# Mutational steps in an antibody Fv modelled against a Marinobacter polyketide cyclase/dehydrase

The starting design was a 223-residue antibody Fv set against strands and loops of a Marinobacter polyketide cyclase/dehydrase.

Target sequence: MAMYTIEIDETFDVPRNRVFALFADHGRFGKMLGAPVKRIQDSDQADPNGIGSVRKIGIGPLSLEETVIGFEPDSLIEYTITSMSPIRNHMGRIRFEDSGEGGTRVNYTITFEDIVPFTGKVVSAALEQGIRKGIKRVPKLA

Starting design: VH: EVQLVESGGGLVQPGKSLKLSCEASGFDLSRYEMHWVRQAPGRGLESVAYINWNELVTKYADAVKGRFTVSRDNAKNLLFLQMNILKSEDTAMYYCARMEFIGSYWGQGTMVTVSS VL: DIQMTQSPSSLPASLGDRVTINCQASQDISKYLNWYQQKPGKAPKLLIYYASNLADGVPSRFSGSGSGRDSSFTISSLESEDIGSYYCQQTNKLPFTFGPGTKLEIK

In silico complex, binder last:
């Protein structure tokens, strides 16, 4: 059993509601990460990006679906893979907190387990690299 | 050794309810998403329900939506299928299954017969 | 739900024959397509995953191919132990739906 944990903790000089809005919108999230993303199911909540919304995301040769399972405006987004995947027990969690002087602290964790050898390692490397590069664009895109 | 054992099948009248159980052994159920699949006598395989590892996501086949509920008790390594408003079309062998990218594990099934 | 079809529904064949079963999905499923074998009175057994990969312990006479909406499954040289029913299953979108099956019989 191979466990993977990605943790990214960054602070931005951008108001929390604007940082949250960037991450919460599936299309903007994909643009930030440089990955093809399309919302394929709207949430039943007022925000179409809320709980129960589903996005299709491309990661290398794979196309995966992710379902939003936690959504607290300006505070928290949680999601999990809900399609056939070479990884198991996937959880993405993004926390947003005030960082003082009107800025935002983002704590972004992804945990998962490997089912197919080497596929989870490649996915982990691609995800971490993509998120670290993408999150640097928050000040420009927020 | 991974084992899945279904139970709770039997003969029931249309409109009645039945609850199936699946006991998992040889693995920690709380780390796996699970499925129910059925097969009517002499017919093909039909997916019924899905539940993810942390219970927050469930999916159902159109034929059973609103009538069936999948649930799990991870502490006891049990998976359940609550079947309400049973119809003759629900007559089938019911399997619980662990379906992963590179492999699958199935029980031997429990037979449900819905007949007046 | 994604609709799956299979052809043929029944397939009588002789030992040593090359056997091909076709499967079609109602929408694009990429390579998210599995093949199962089911012997009478037994639970299904996974043979092929992700369109073309052999599951562990599956003989090399079995193969699969395809992407998009069309997939196929082949037994290169039929053996007596290959009698049973064969099902395709899409794994692109939950619930993972199966084709109606192909019953393979030895003539």

Numbering is sequential along each chain; residues without a VH or VL label belong to the target. VH Phe101 lay against the Met84–Pro86 loop, and VL Tyr32, Thr91 and Phe96 also packed on Met84. VH Arg31 and Glu100 formed salt bridges with Glu113 and Arg88, respectively, while CDR-H2 covered Thr67, Ile69, Thr82, Asn89 and Met91.

All structures and binding outcomes were computed, not measured. Each step mutated the incumbent, the best design so far, and was compared with it.

## 1. VH Met99His

VH Met99, in CDR-H3, only grazed Met84. Set against the incumbent, the histidine variant was predicted to bind far more weakly. Histidine kept that marginal contact, and a hydrogen bond from VL Asn92 to Lys56 disappeared, but these changes hardly explained so large a loss.

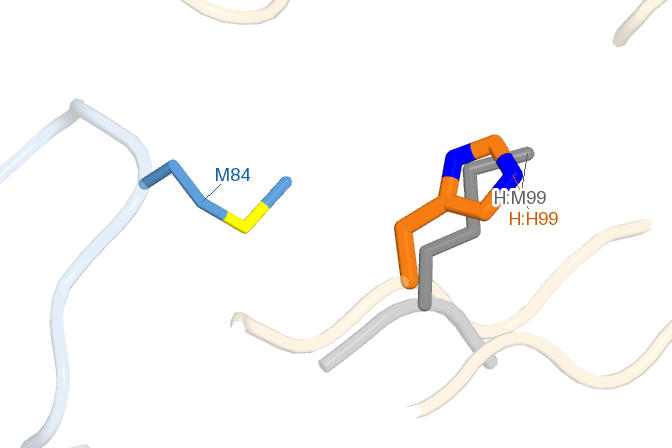
VH Met99His beside Met84, with the old side chain gray, the new one orange and target residues blue. In every panel, a dashed line is a polar contact in that particular model; the description keeps to bonds found in a majority of the models.

## 2. VH Trp53His, Leu56Trp and Glu100Asp; VL Leu94Tyr

VH Trp53 packed on Asn89 and Met91, VH Leu56 on Ile69, and VL Leu94 on Thr82; VH Glu100 paired with Arg88. On evaluation, the variant's predicted binding was far weaker than the incumbent's. No reliable pose emerged, so no individual mutation could be blamed.

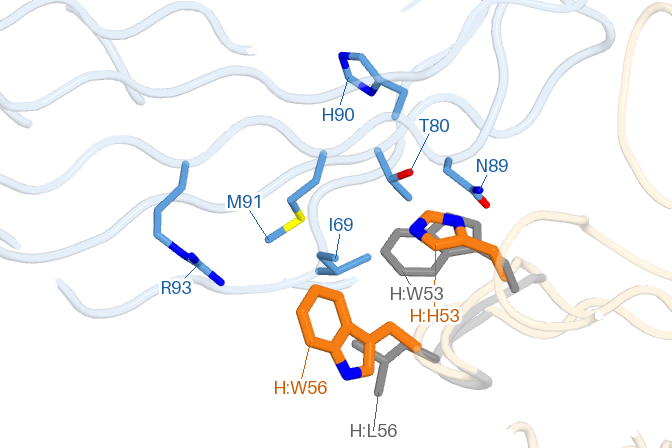
VH Trp53His and Leu56Trp with Ile69, Asn89 and Met91.

## 3. VL Tyr32Lys

VL Tyr32, in CDR-L1, packed on Met84 and hydrogen-bonded to the Ser63 backbone. In the computational screen, lysine left binding essentially unchanged, and the incumbent stayed. Lysine kept the backbone bond, added another to Ser63 and packed on Pro61. These gains may have offset losing the Met84 packing and the bond from VL Asn92 to Lys56.

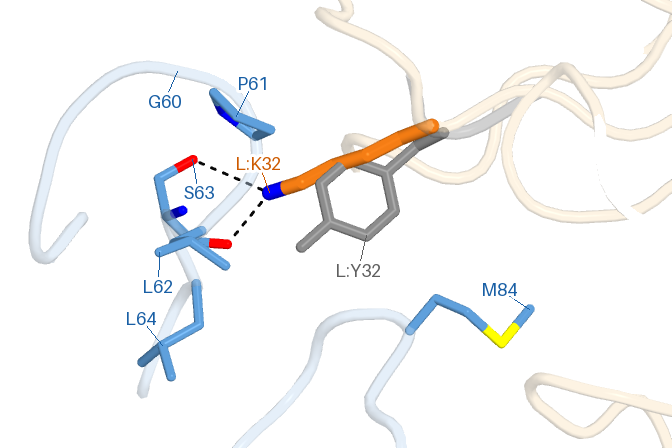
VL Tyr32Lys with Pro61, Ser63 and Met84.

## 4. VH Met99His and Glu100Asp; VL Tyr32Lys and Lys93Arg

VH Met99 grazed Met84, VH Glu100 paired with Arg88, VL Tyr32 contacted Ser63 and Met84, and VL Lys93, in CDR-L3, scarcely reached Glu65. Following these mutations, the Fv was expected to bind more tightly, and all four were carried forward.

VL Arg93 packed on Glu65 and formed a salt bridge with it, VL Lys32 bonded to the Ser63 backbone, and VL Thr91 gained a backbone hydrogen bond with Met84. The shorter VH Asp100 lost the Arg88 bridge. The new Glu65 pairing plausibly helped, although this step did not isolate it. VH His99, costly alone, was accommodated in this combination.

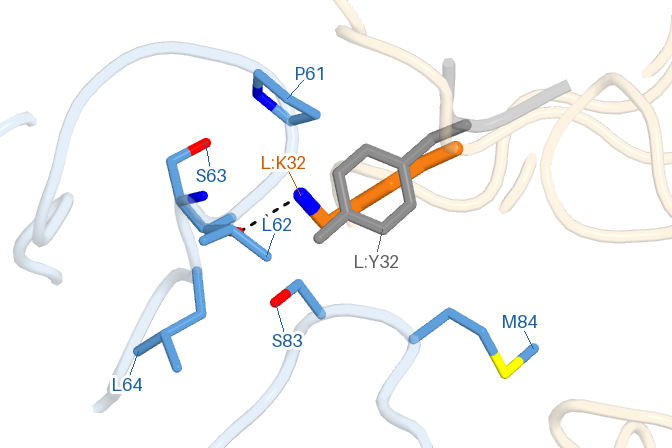
VL Tyr32Lys with Pro61, Ser63 and Met84.

## 5. VL Phe96Arg

VL Phe96, in CDR-L3, packed on Ser83 and Met84. The variant's predicted binding was indistinguishable from that of the incumbent, which was retained. Arginine kept Ser83 and hydrogen-bonded to the Thr82 backbone, while VL Asp28 gained a salt bridge with Lys56. New polar contacts apparently balanced the lost Met84 packing.

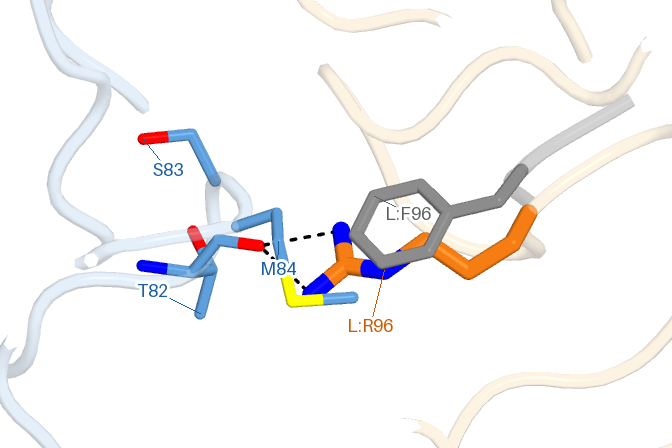
VL Phe96Arg with Thr82, Ser83 and Met84.

## 6. VH Arg31Val and Phe101Trp; VL Lys31Ser and Thr91Ser

VH Arg31 paired with Glu113, VH Phe101 and VL Thr91 packed on the Met84 loop, and VL Lys31 had no stable contact. The model indicated far weaker binding than the incumbent's and gave no dependable pose. Removing a salt bridge while resizing two packing residues may have been too disruptive.

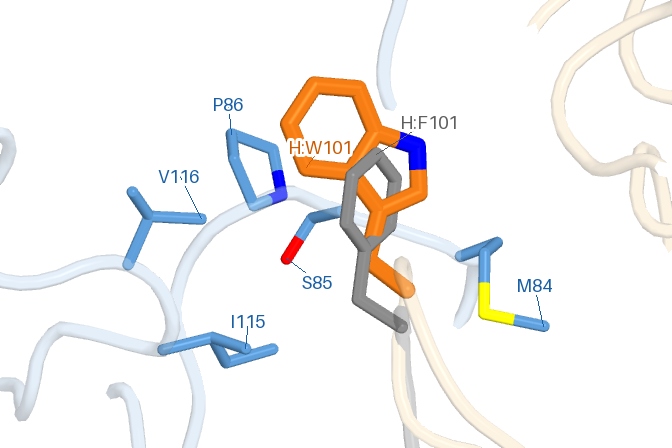
VH Phe101Trp with Met84, Ser85 and Pro86.

## 7. VL Lys31Ile

VL Lys31, in CDR-L1, made no persistent contact with the target. The screen predicted that isoleucine strengthened binding, and the variant became the incumbent. Isoleucine packed on Pro61, whose nonpolar ring probably suited a branched hydrocarbon better than a flexible, charged side chain. VL Ser30 also settled against Gly60 and VH Trp53 hydrogen-bonded to Thr80, although backbone bonds to Met84 and Asn89 were lost.

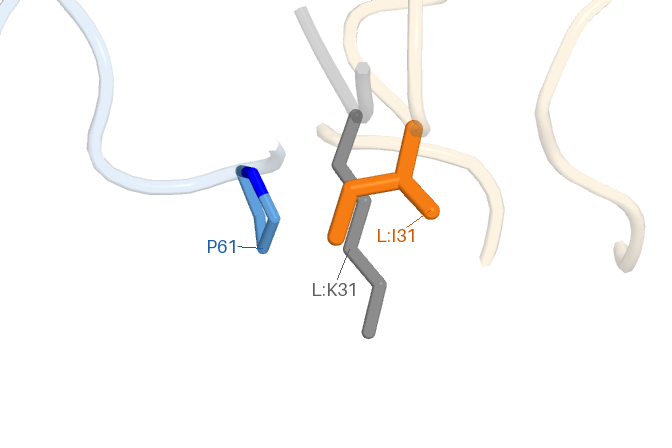
VL Lys31Ile beside Pro61.

## 8. VH Asn54Arg

VH Asn54, in CDR-H2, lightly touched Ile69 and Met91. With arginine, the Fv was expected to bind less tightly than the incumbent. Arginine found no steady partner, VH Trp53 lost its Thr80 bond, and VL Lys32 lost contacts with Pro61 and Ser63. A long cation probably fitted poorly beside this nonpolar patch.

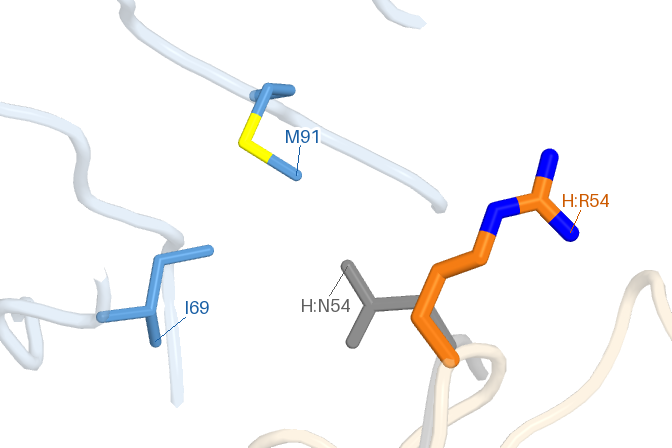
VH Asn54Arg with Ile69 and Met91.

## 9. VH Glu33Asp

VH Glu33, in CDR-H1, just brushed Ile81. Against the incumbent, the variant's computed binding was superior, and the mutation was carried forward. Aspartate made no stable target contact, but neighbouring VH Tyr32 gained a hydrogen bond to Arg88. The benefit seemed indirect, perhaps because the shorter acid let the loop settle.

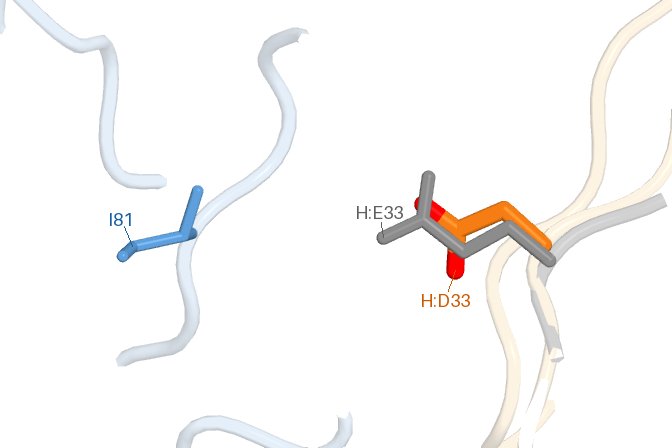
VH Glu33Asp near Ile81.

## 10. VH Lys59Arg

VH Lys59, in CDR-H2, hydrogen-bonded to Gln41. The arginine variant was modelled as binding about as strongly as the incumbent and was not adopted. Arginine bonded to Thr67 instead, apparently an even exchange of polar partners.

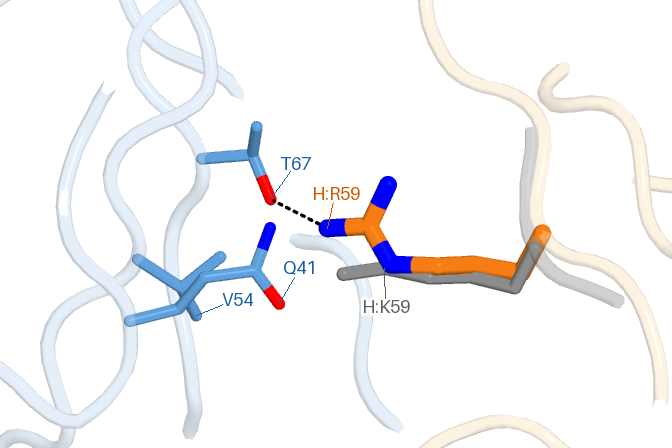
VH Lys59Arg with Gln41, Val54 and Thr67.

## 11. VH Arg31Gln and Asn52Thr; VL Ile31Thr and Tyr50Arg

VH Arg31 paired with Glu113 and packed on Asn89, and VH Asn52 grazed Thr80. VL Ile31 packed on Pro61, and VL Tyr50 bonded to its backbone. The screen predicted that the combination weakened binding. VH Gln31 kept Asn89 but lost the salt bridge, while VH Thr52 merely brushed Thr82. VL Thr31 scarcely reached Pro61, and VL Arg50 had no steady contact. Any of the losses could have contributed.

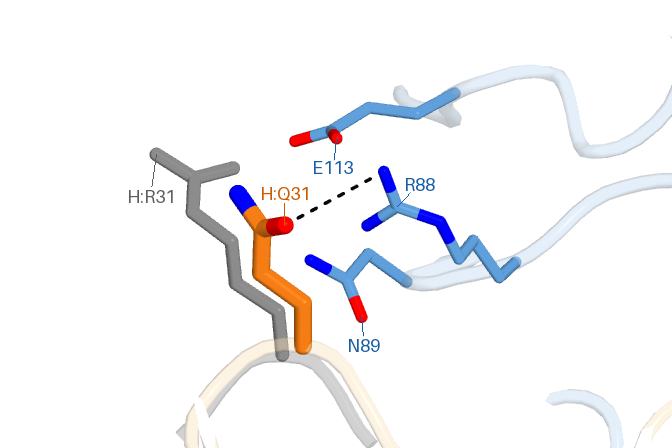
VH Arg31Gln with Arg88, Asn89 and Glu113.

## 12. VH Arg31Trp

VH Arg31, in CDR-H1, formed its Glu113 salt bridge close to the like-charged Arg88. After mutation to tryptophan, the Fv was expected to bind far less tightly. Tryptophan packed on Met1, Arg88 and Glu113, but the salt bridge vanished, as did the bond from VH Tyr32 to Arg88. The charge pair was probably worth more than added packing or relief from repulsion.

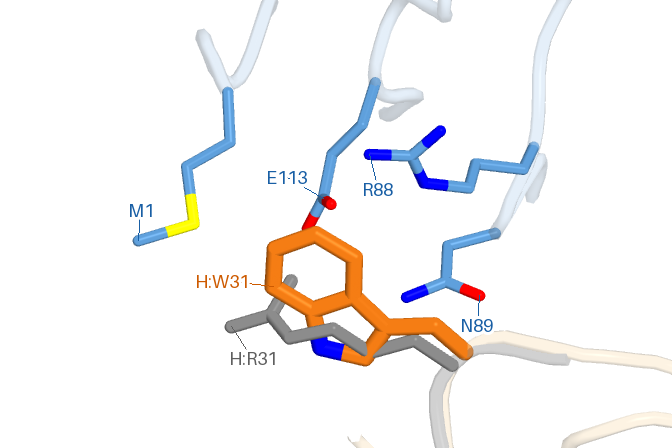
VH Arg31Trp with Met1, Arg88, Asn89 and Glu113.

## 13. VL Ser30Gly

VL Ser30, in CDR-L1, packed on Gly60. The glycine variant's predicted binding was inferior to the incumbent's. Glycine only grazed Pro61; across the interface, VH Arg31 gained backbone bonds, but VH Tyr32 and Trp53 lost their hydrogen bonds. Removing the side chain may have loosened CDR-L1 and altered how the Fv sat.

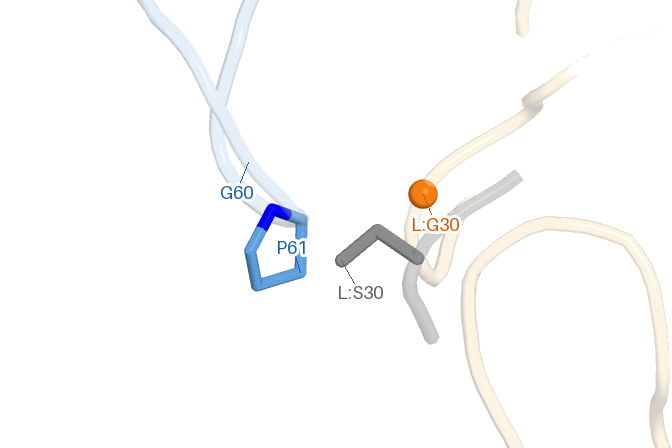
VL Ser30Gly with Gly60 and Pro61.

## 14. VL Ser30Asn, Thr91Ser, Arg93Ser and Phe96Arg

VL Ser30 packed on Gly60, VL Thr91 and Phe96 packed on Met84, and VL Arg93 engaged Ile40 and Glu65. Evaluated against the incumbent, this variant had far weaker predicted binding. The pose shifted, and none of the new residues held a stable contact. Although VL Phe96Arg had been tolerated alone, changing several anchors together probably left too little support.

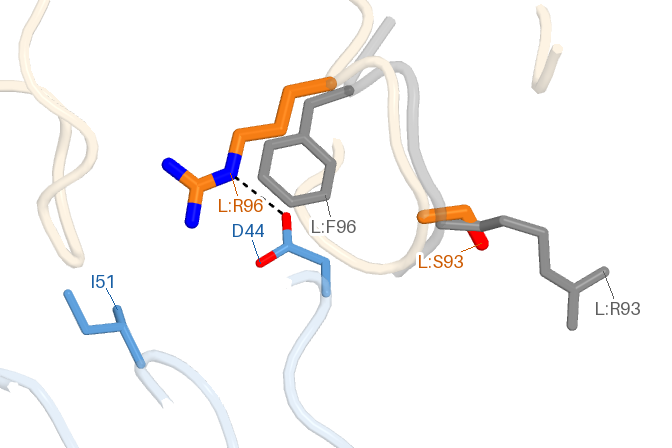
VL Arg93Ser and Phe96Arg with Asp44 and Ile51, the old binder overlaid on the new pose.

## 15. VL Lys32Trp

VL Lys32 packed on Pro61 and hydrogen-bonded to Ser63, including its backbone. The screen predicted that tryptophan greatly weakened binding. It packed on Pro61 and Met84 but made no Ser63 bond, and VL Ser30 and Tyr50 lost their holds on the same loop. Tyrosine and lysine had both reached the Ser63 backbone, suggesting a need for a well-placed donor that the bulkier indole could not supply.

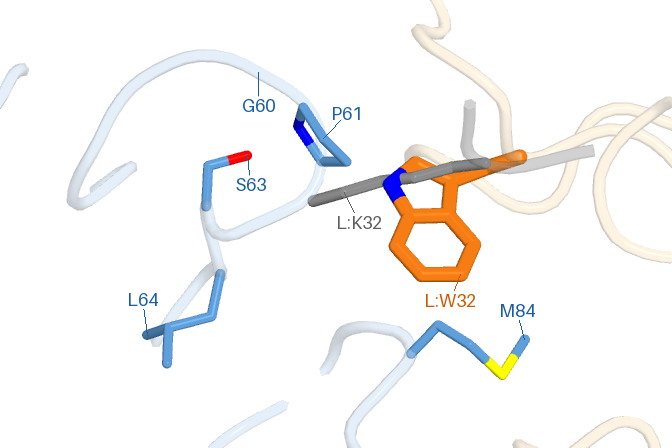
VL Lys32Trp with Pro61, Ser63 and Met84.

## 16. VL Arg93Asn

VL Arg93 packed on Ile40 and Glu65 and formed a salt bridge with the latter, near the like-charged Lys56. With asparagine, the Fv was expected to bind less tightly than the incumbent. Asparagine hydrogen-bonded to Glu65, but its short, neutral side chain apparently could not replace the charge pair and packing.

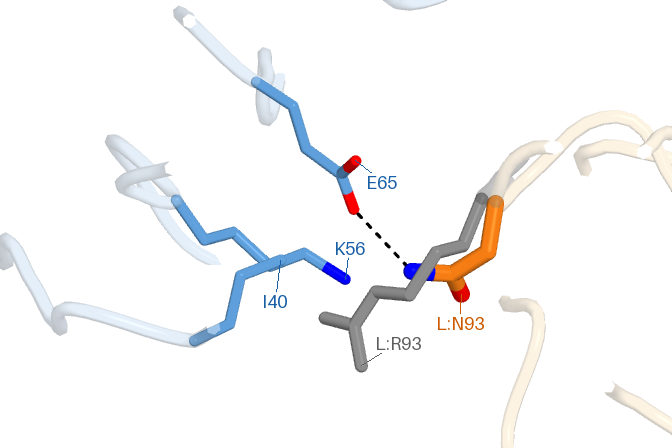
VL Arg93Asn with Ile40, Lys56 and Glu65.

## Final design and the target's preferences

The best design came from step 9 and carried VH Glu33Asp, Met99His and Glu100Asp with VL Lys31Ile, Tyr32Lys and Lys93Arg. It had a confidently modelled interface and was predicted to bind far more strongly than the start.

Final design: VH: EVQLVESGGGLVQPGKSLKLSCEASGFDLSRYDMHWVRQAPGRGLESVAYINWNELVTKYADAVKGRFTVSRDNAKNLLFLQMNILKSEDTAMYYCARHDFIGSYWGQGTMVTVSS VL: DIQMTQSPSSLPASLGDRVTINCQASQDISIKLNWYQQKPGKAPKLLIYYASNLADGVPSRFSGSGSGRDSSFTISSLESEDIGSYYCQQTNRLPFTFGPGTKLEIK

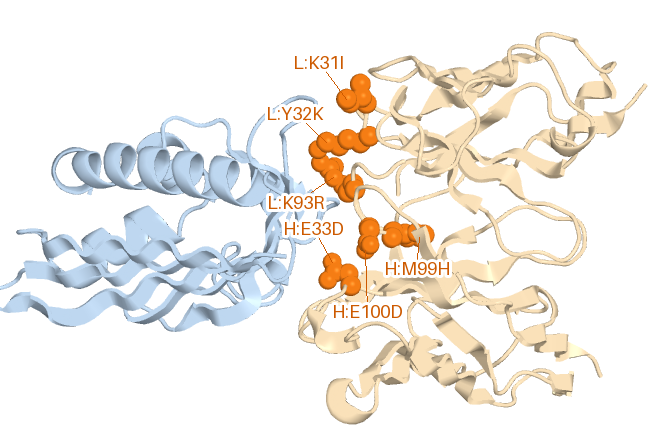
The final complex, with the target pale blue, the binder pale orange and side chains differing from the start as orange spheres.

The predictions favored arginines at VH 31 and VL 93, pairing with Glu113 and Glu65 despite nearby positive charges. At the Gly60–Ser63 loop they favored serine at VL 30, nonpolar isoleucine at VL 31, and a donor to Ser63, lysine or tyrosine, at VL 32. Aspartate was preferred to glutamate at VH 33.

VH Phe101 with VL Thr91 and Phe96 covered the Met84 loop, and VH Trp53 covered Asn89 and Met91. Of these, only VL 96 was tested alone, and it tolerated arginine, as did VH 59. The predictions disfavored tryptophan at VH 31 or VL 32, arginine at VH 54, glycine at VL 30, a short neutral residue at VL 93, and VH Met99His on its own.